# Editing a minibinder against Cas2

The target was the CRISPR-associated endoribonuclease Cas2 from Nanoarchaeota.

Target sequence: MQYKINMYAIVVYDVNVSRQNQIREFLRKYLYHVQRSVFEGEISPSSLYYMKKILQSYIGETDSLIIYVLRDKSCLMDKIVLGEDKDLQIY

Starting binder sequence: NLIEELEERIKELEKYVKNLEENIKDIENHIEMLKKKGGGSEELIEGLETVIKIFKAYMDDFRKEAEELKEVVKALQ

Here is the predicted structure of the unmutated complex.
């Protein structure tokens, strides 16, 4: 018998304007809009996996998208980073 | 017994607050690195600041629950 536990996700992103609407429209299917580039809400593990895979296909080299995955408000389980700039160090 | 169970929950809530404080500090460090990197990160920084506000609200909820339980424990003694 398998037991499913809903998680909580917070997504923050900074993406090219050409991809803003696509990402926003996609995230609306799973999460609630908090502000300009922040979404949050409950999500099943299978939906989180699918959402991550699709977002990964949308994200370009100059984009940043971070998913904070929480079991509940008490426990940050994971931090998923997509489109990270490899040249983060300026100095 | 009940008092012991409540005291265990209080300790758990205080641990949750401490973990959230550590997560917030990590996000603050990320924001500082983005600011040193220079322009082009303003939207990400604004979003990360919002995540900090969200985590602070979670901490306030846990703190309120812990204080309520402390009052219950006091009343049972």
């Amino acid at each position: 018998m398998q037991y499913k536990i809903n998680m909580y996700a917070i997504v923050v992103y900074d993406v090219n304007v050409s991809r803003q609407n696509q990402i926003r429209e996609f995230l609306r299917k799973y999460l609630y809009h908090v502000q300009r580039s922040v979404f949050e809400g409950e999500i099943s593990p299978s939906s989180l996996y699918y959402m991550k895979k699709i977002l990964q296909s949308y994200i370009g080299e100059t984009d940043s998208l971070i998913i904070y995955v929480l079991r509940d408000k008490s426990c940050l389980m994971d931090k998923i980073v997509l489109g990270e700039d490899k040249d983060l160090q300026i100095y | 017994n009940l008092i012991e169970e409540l005291e265990e929950r209080i300790k758990e809530l205080e641990k949750y607050v401490k973990n959230l404080e550590e997560n917030i500090k990590d996000i603050e460090n990320h924001i500082e690195m983005l600011k040193k990197k220079g322009g082009g990160s303003e939207e990400l920084i604004e979003g990360l600041e919002t995540v900090i506000k969200i985590f602070k609200a979670y901490m306030d909820d846990f703190r309120k629950e812990a204080e309520e339980l402390k009052e219950v424990v006091k009343a049972l003694q």

Every structure and outcome described here was computed, with each verdict resting on a predicted interface and none on an experiment.

## G47W

When it came to G47W, predicted binding to the target got far worse. G47, in the binder's second helix, had only grazed target V12 and V38, and with tryptophan there the binder could no longer be placed reliably. A glycine facing the target can let a helix lie very close to it, and the indole probably had nowhere to go. The starting design remained the current lead.

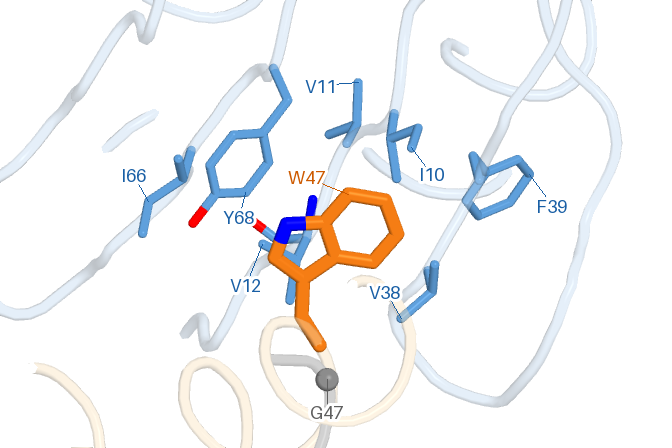
G47W laid onto the earlier design's pose, with the old side chain gray, the new one orange and target residues, including V12, V38 and Y68, blue. Only one of the repeated predictions is pictured each time, with dashes for its possible hydrogen bonds; the text follows the consensus of the predictions, so the two can differ.

## L6I

The model suggested that L6I left affinity about where it was. Neither leucine nor isoleucine at this early position in the binder's first helix made lasting contact with the target, so the interface had little reason to respond. The edit was not kept.

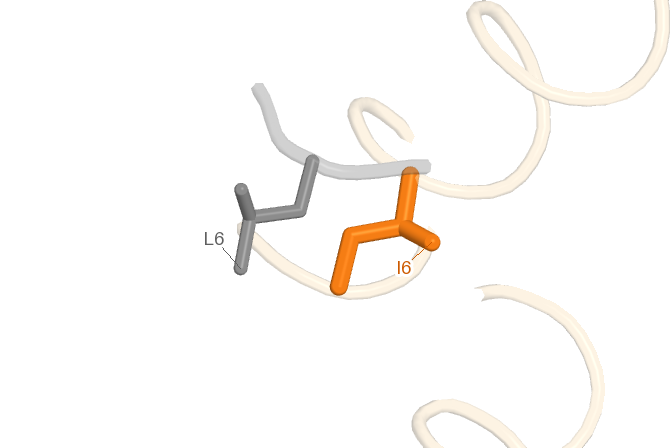
Close-up of L6I, with no target residue near enough to be drawn.

## F62L

Introducing F62L kept predicted affinity essentially unchanged. F62, in the second helix, had rested against target K73 and S74, and leucine retained only S74. Elsewhere, binder Y16 gained a hydrogen bond to target R71 and contact with C75, while binder V51 reached target V12. Either the phenyl ring was dispensable or these gains offset its loss. The current lead kept phenylalanine.

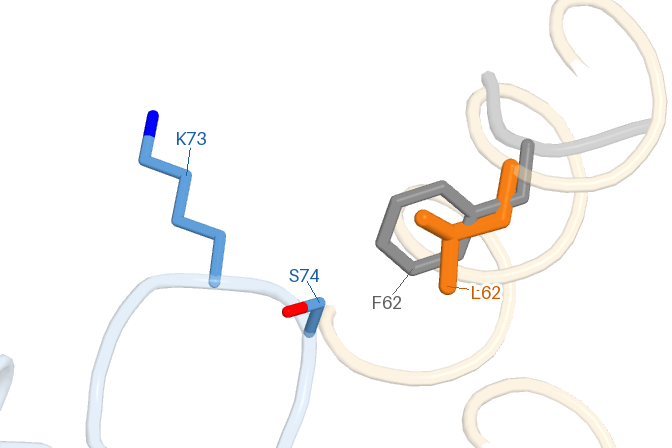
Close-up of F62L with target K73 and S74.

## F62Y

Carrying F62Y, the mutant was predicted to be a weaker binder than the current lead. Tyrosine stayed against target S74 and hydrogen-bonded to the backbone of S74 and C75, but gave up K73. Far along the helix, binder E43 lost its packing against target D14, and binder L44 lost its backbone hydrogen bond to that residue. Accommodating the longer side chain may have shifted the helix at the expense of its other end. The edit was dropped.

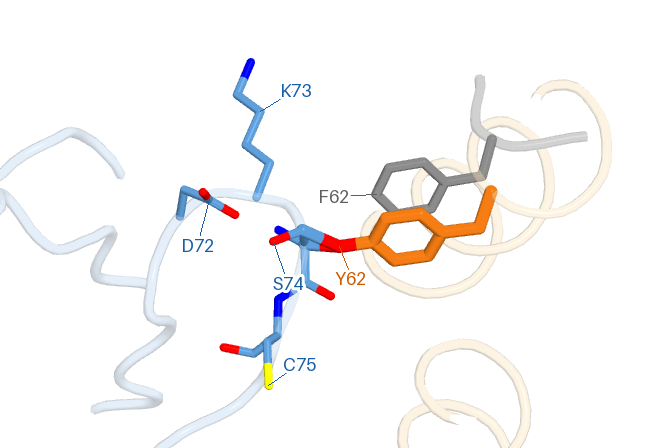
Close-up of F62Y with target D72, K73, S74 and C75.

## K36M

With K36M, the modelled association seemed to hold. Neither the lysine nor the methionine, late in the binder's first helix, engaged the target consistently, which probably explains why removing the charge mattered so little. The current lead stood.

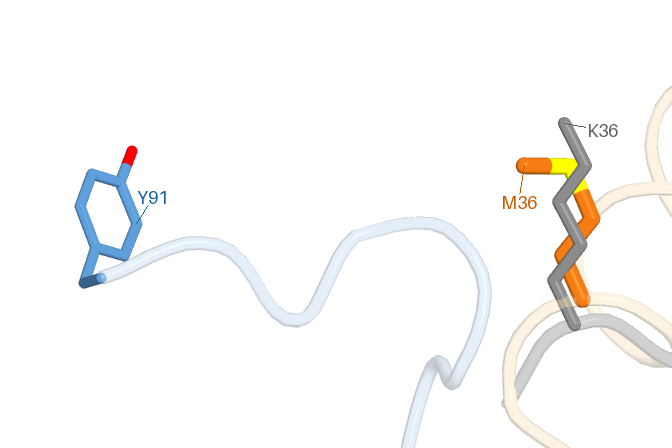
Close-up of K36M with target Y91.

## Y58H

As for Y58H, predicted binding got worse. Histidine in the second helix still lay against target K73, as tyrosine had, but the backbone hydrogen bond from binder L44 to target D14 disappeared. The smaller, more polar ring may have been a poorer surface for the lysine's aliphatic stem, although the local contacts did not show a clear cause. Y58 stayed.

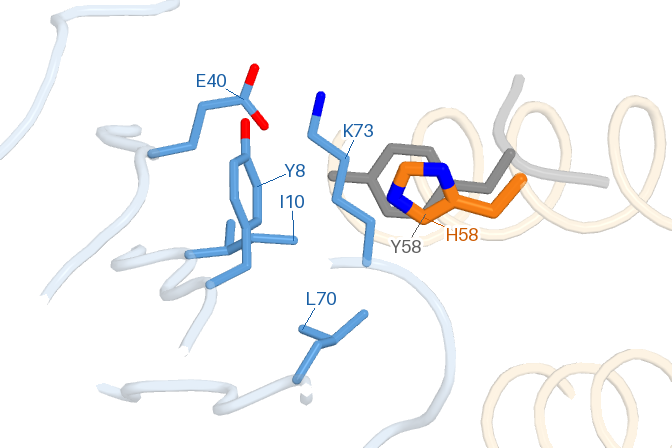
Close-up of Y58H with target Y8, I10, E40, L70 and K73.

## Y16L

The model put affinity lower after Y16L. Both residues at this first-helix position touched target S74, and the contact that went missing was between binder F62 and target K73. The F62L mutant had lost that same contact without a penalty, so it is a thin explanation. Perhaps the broad tyrosine ring supported this end of the interface better than leucine could. The edit was discarded.

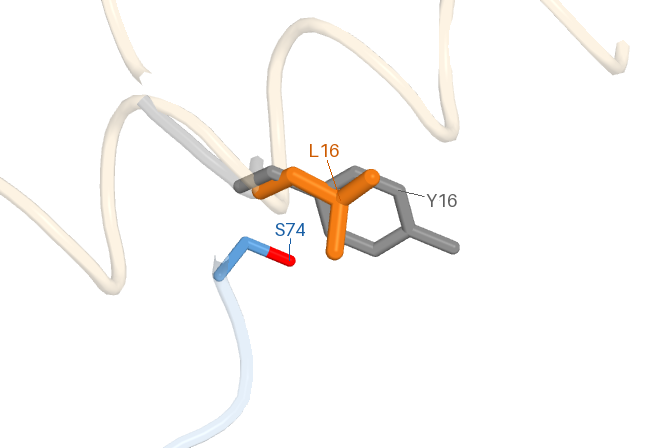
Close-up of Y16L with target S74.

## H30R

Introducing H30R lowered predicted affinity. H30, in the first helix, had only brushed target I66 and K79. Arginine leaned on I66 and D87 and formed salt bridges with D85 and D87, but also brought its positive charge close to target K79. That repulsion, along with the cost of stripping water from charged groups, may have outweighed the new ion pairs. The current lead retained histidine.

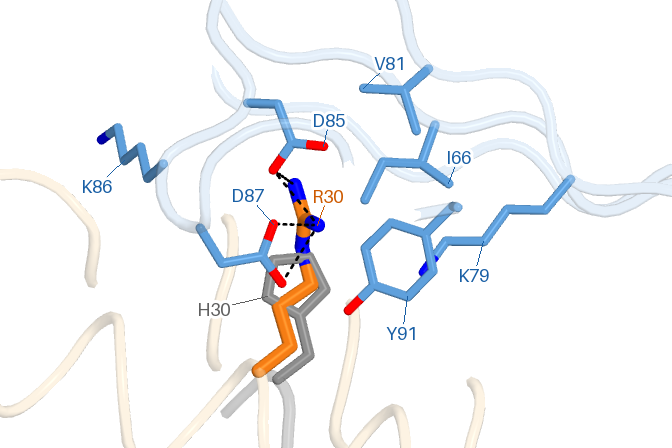
Close-up of H30R with target residues including I66, K79, D85 and D87.

## F55K

Carrying F55K, the mutant was expected to bind far more weakly than the current lead. F55, in the second helix, had made only light contact with target I10 and L70, yet the lysine mutant yielded no trustworthy complex. A charge beside these nonpolar side chains would be hard to satisfy, and the phenylalanine may also have helped hold the binder's helices together. The edit went no further.

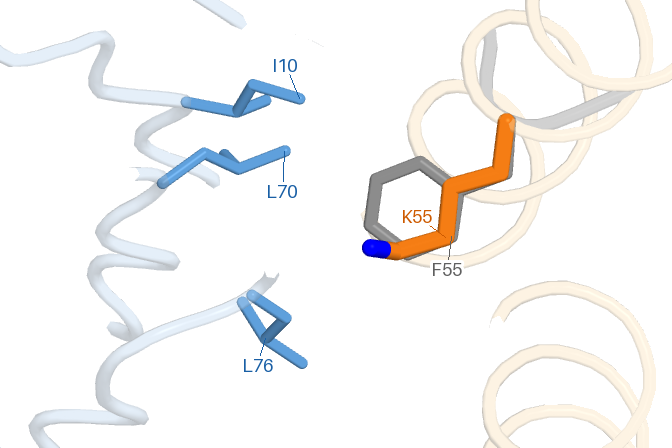
F55K laid onto the earlier design's pose, with target I10, L70 and L76.

## I54V

With I54V, the predicted association deteriorated. I54, in the second helix, had sat against I10 on a target strand, whereas valine, one carbon smaller, scarcely reached I10 and E40. The likely cost was a small gap in the hydrophobic packing. Isoleucine was retained.

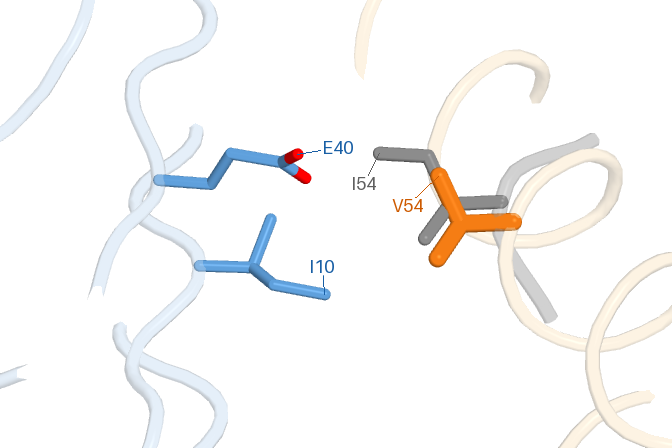
Close-up of I54V with target I10 and E40.

## K37R

When it came to K37R, predicted binding got better. K37, at the end of the first helix, had rested against target I90, while arginine formed salt bridges with E84 and D85 in an acidic target loop. Binder M33 also gained contact with target L88, and binder L44 with target S64. The broad guanidinium group plausibly spanned neighbouring carboxylates more easily than lysine, though the added packing may have contributed too. This mutant became the current lead.

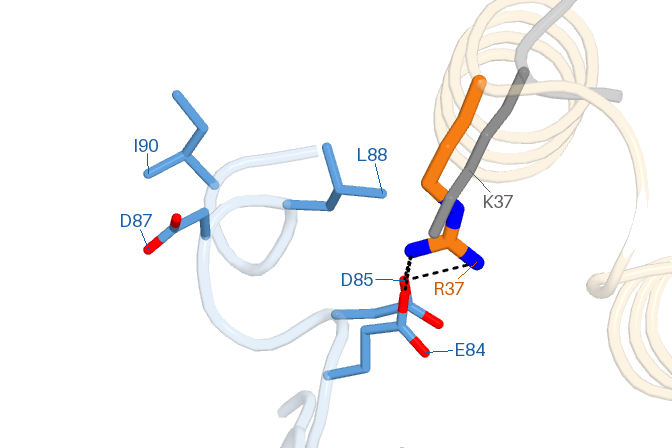
Close-up of K37R with target E84, D85, D87, L88 and I90.

## S41K

The model suggested that S41K left affinity higher than before. S41, in the loop between the binder's helices, had only skimmed target D14. Lysine lay along D14, hydrogen-bonded to S64 and the backbone of T62, and formed a salt bridge with E84. Binder E43 gained a backbone hydrogen bond to target D14 but lost its packing against target S37, and binder R37 gave up E84.

A long, positive side chain seemed well matched to this acidic, polar corner, reaching partners that serine could not. The current lead now carried K37R/S41K.

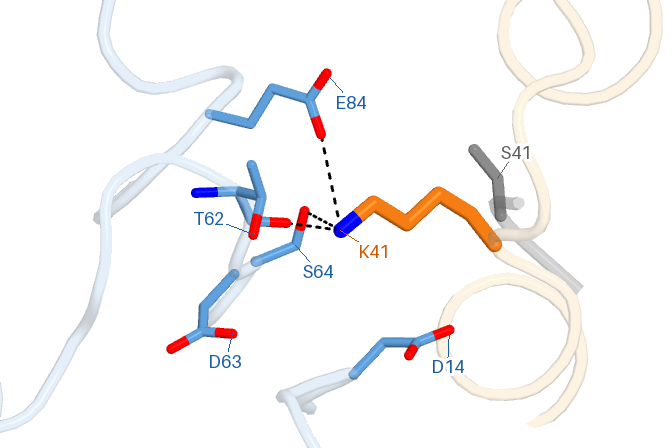
Close-up of S41K with target D14, T62, D63, S64 and E84.

## G47N

Introducing G47N reduced predicted affinity. Where glycine had made only glancing contact, asparagine pressed against target V12, S37 and V38 and hydrogen-bonded to the backbone of Y13. However, binder E43 lost its salt bridge and packing with target R36, as well as its backbone hydrogen bond to D14. Taken with G47W, this suggested that even a modest side chain here displaced the start of the second helix. Glycine stayed.

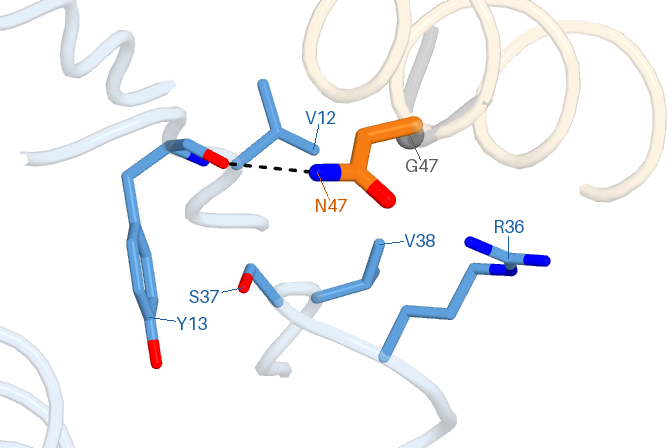
Close-up of G47N with target V12, Y13, R36, S37 and V38.

## R37A

Carrying R37A, the mutant was predicted to bind much like the current lead. Alanine lost the salt bridge to target D85 and made no lasting contact of its own, while binder L44 picked up target Y13. This qualified the earlier gain from arginine: once binder K41 was engaging target E84, position 37 may have become largely redundant. With no advantage to the edit, R37 remained.

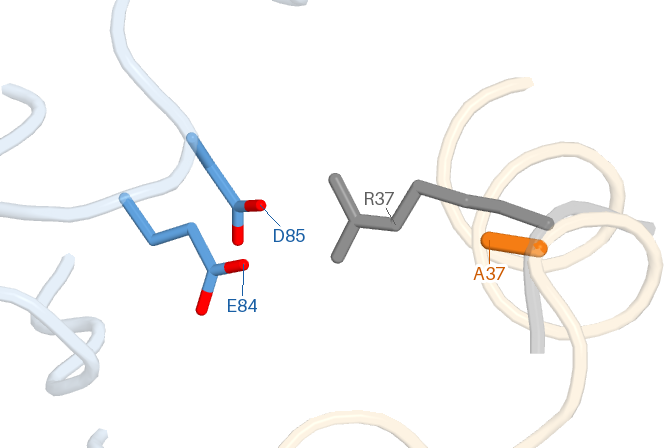
Close-up of R37A with target E84 and D85.

## L34F

With L34F, the modelled association weakened. L34, in the first helix, had been at the edge of contact with target D85, and phenylalanine settled against both D85 and L88. No other contacts were lost to explain the decline, though a bulky nonpolar ring could have shielded the aspartate from water without offering it a partner. The edit was set aside.

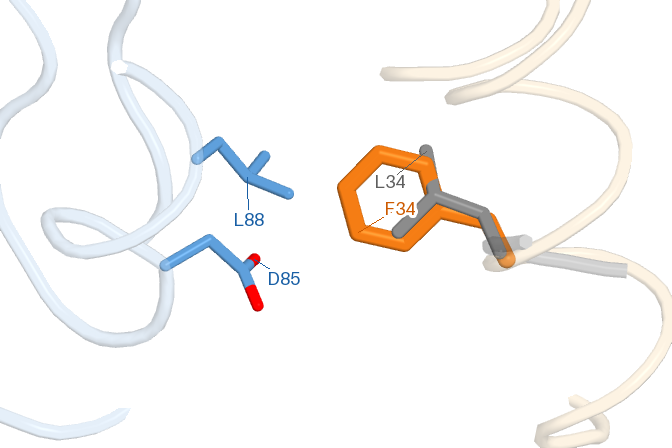
Close-up of L34F with target D85 and L88.

## F62H

As for F62H, predicted binding improved. Histidine gave up phenylalanine's contact with target K73, stayed against S74 and hydrogen-bonded to its backbone. In the first helix, binder Y16 and N19 gained contact with target C75, and N19 formed a hydrogen bond to the backbone of target L76.

Tyrosine had also bonded to this loop and fared worse, albeit in an earlier background, so a hydrogen bond alone was not enough. The shorter histidine perhaps made the bond without disturbing the contacts at target D14. The current lead became K37R/S41K/F62H.

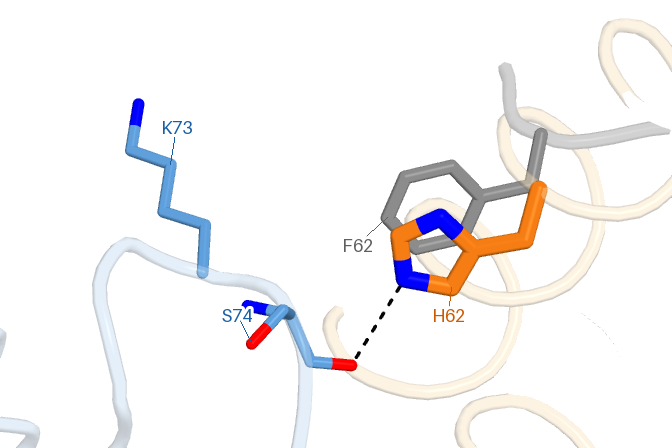
Close-up of F62H with target K73 and S74.

## M33V

The model left affinity about where it was after M33V. The first-helix methionine had only loosely approached target D85, L88 and Y91, and valine made no persistent contact. Those peripheral touches apparently contributed little. The current lead was unchanged.

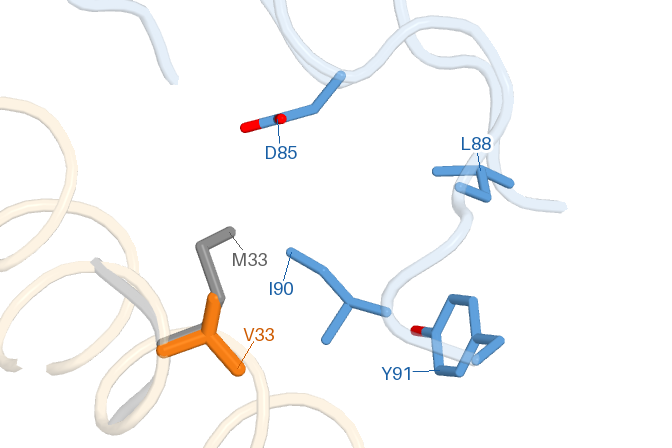
Close-up of M33V with target D85, L88, I90 and Y91.

## V51M

Introducing V51M lowered predicted affinity sharply. V51, in the second helix, had sat against target Y68, and methionine kept that contact while extending to I10 and V12. Elsewhere, binder L20 lost target C75, binder H30 lost target I90, and binder H62 lost its hydrogen bond to the S74 backbone. Such scattered losses suggested that the longer side chain overfilled a central site and levered the binder away. Valine was kept.

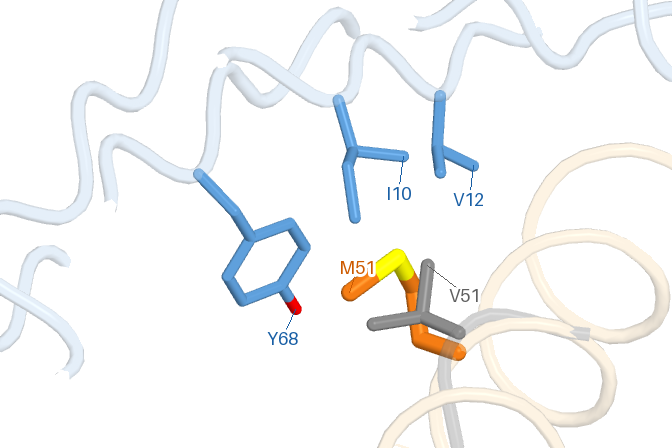
Close-up of V51M with target I10, V12 and Y68.

## G40S

Carrying G40S, the mutant was predicted to bind no differently from the current lead. Serine in the binder's connecting loop only grazed target D14, as glycine had, and the contact between binder H30 and target I90 lapsed without evident cost. This glycine apparently had room for a small side chain, unlike G47. The edit was not carried forward.

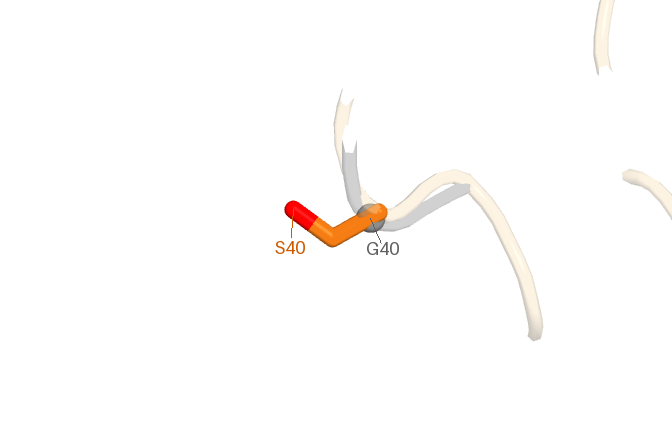
Close-up of G40S, with no target residue close enough to be drawn.

## The resulting design

The best design overall carried K37R/S41K/F62H. It was predicted to bind far better than the starting design, and its interface was modelled with confidence.

Final binder sequence: NLIEELEERIKELEKYVKNLEENIKDIENHIEMLKKRGGGKEELIEGLETVIKIFKAYMDDHRKEAEELKEVVKALQ

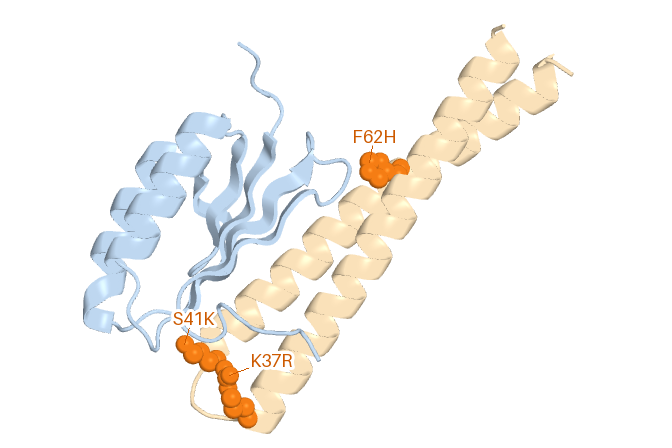
The whole final complex, with the target pale blue, the binder pale orange and the side chains that differ from the start as orange spheres.

## What the predictions favor against Cas2

At the centre, the predictions favored a closely fitted, nonpolar second helix over the target's strands. Binder L48, V51 and F55 met target Y68, I54 met I10, and F55 and Y58 met L70, with Y58 also against K73. The preferred residues were glycine at 47, compact valine at 51, isoleucine at 54 and large aromatics at 55 and 58. Added bulk at 47 or 51, a charge at 55 and smaller side chains at 54 or 58 all reduced predicted binding.

Both gains at the binder's turn came from long, basic side chains facing acidic target residues. K41 reached target D14, T62, S64 and E84, and R37 paired with E84 and D85, although R37 appeared dispensable once K41 was present. Nearby, the backbone hydrogen bonds from binder E43 and L44 to target D14 looked worth preserving, since one or the other vanished in several mutants predicted to be weaker. Binder E43 and E46 also paired with target R36, but were never edited themselves.

At the other end, the target loop from K73 to L76 favored histidine at binder position 62, a compact ring able to bond to the backbone, and tyrosine over leucine at 16. The edits tried at binder positions 6, 33, 36 and 40 made little difference. Extra contact was no guarantee of better predicted binding, and the changes to avoid included arginine at 30, close to target K79, and phenylalanine at 34, against target D85.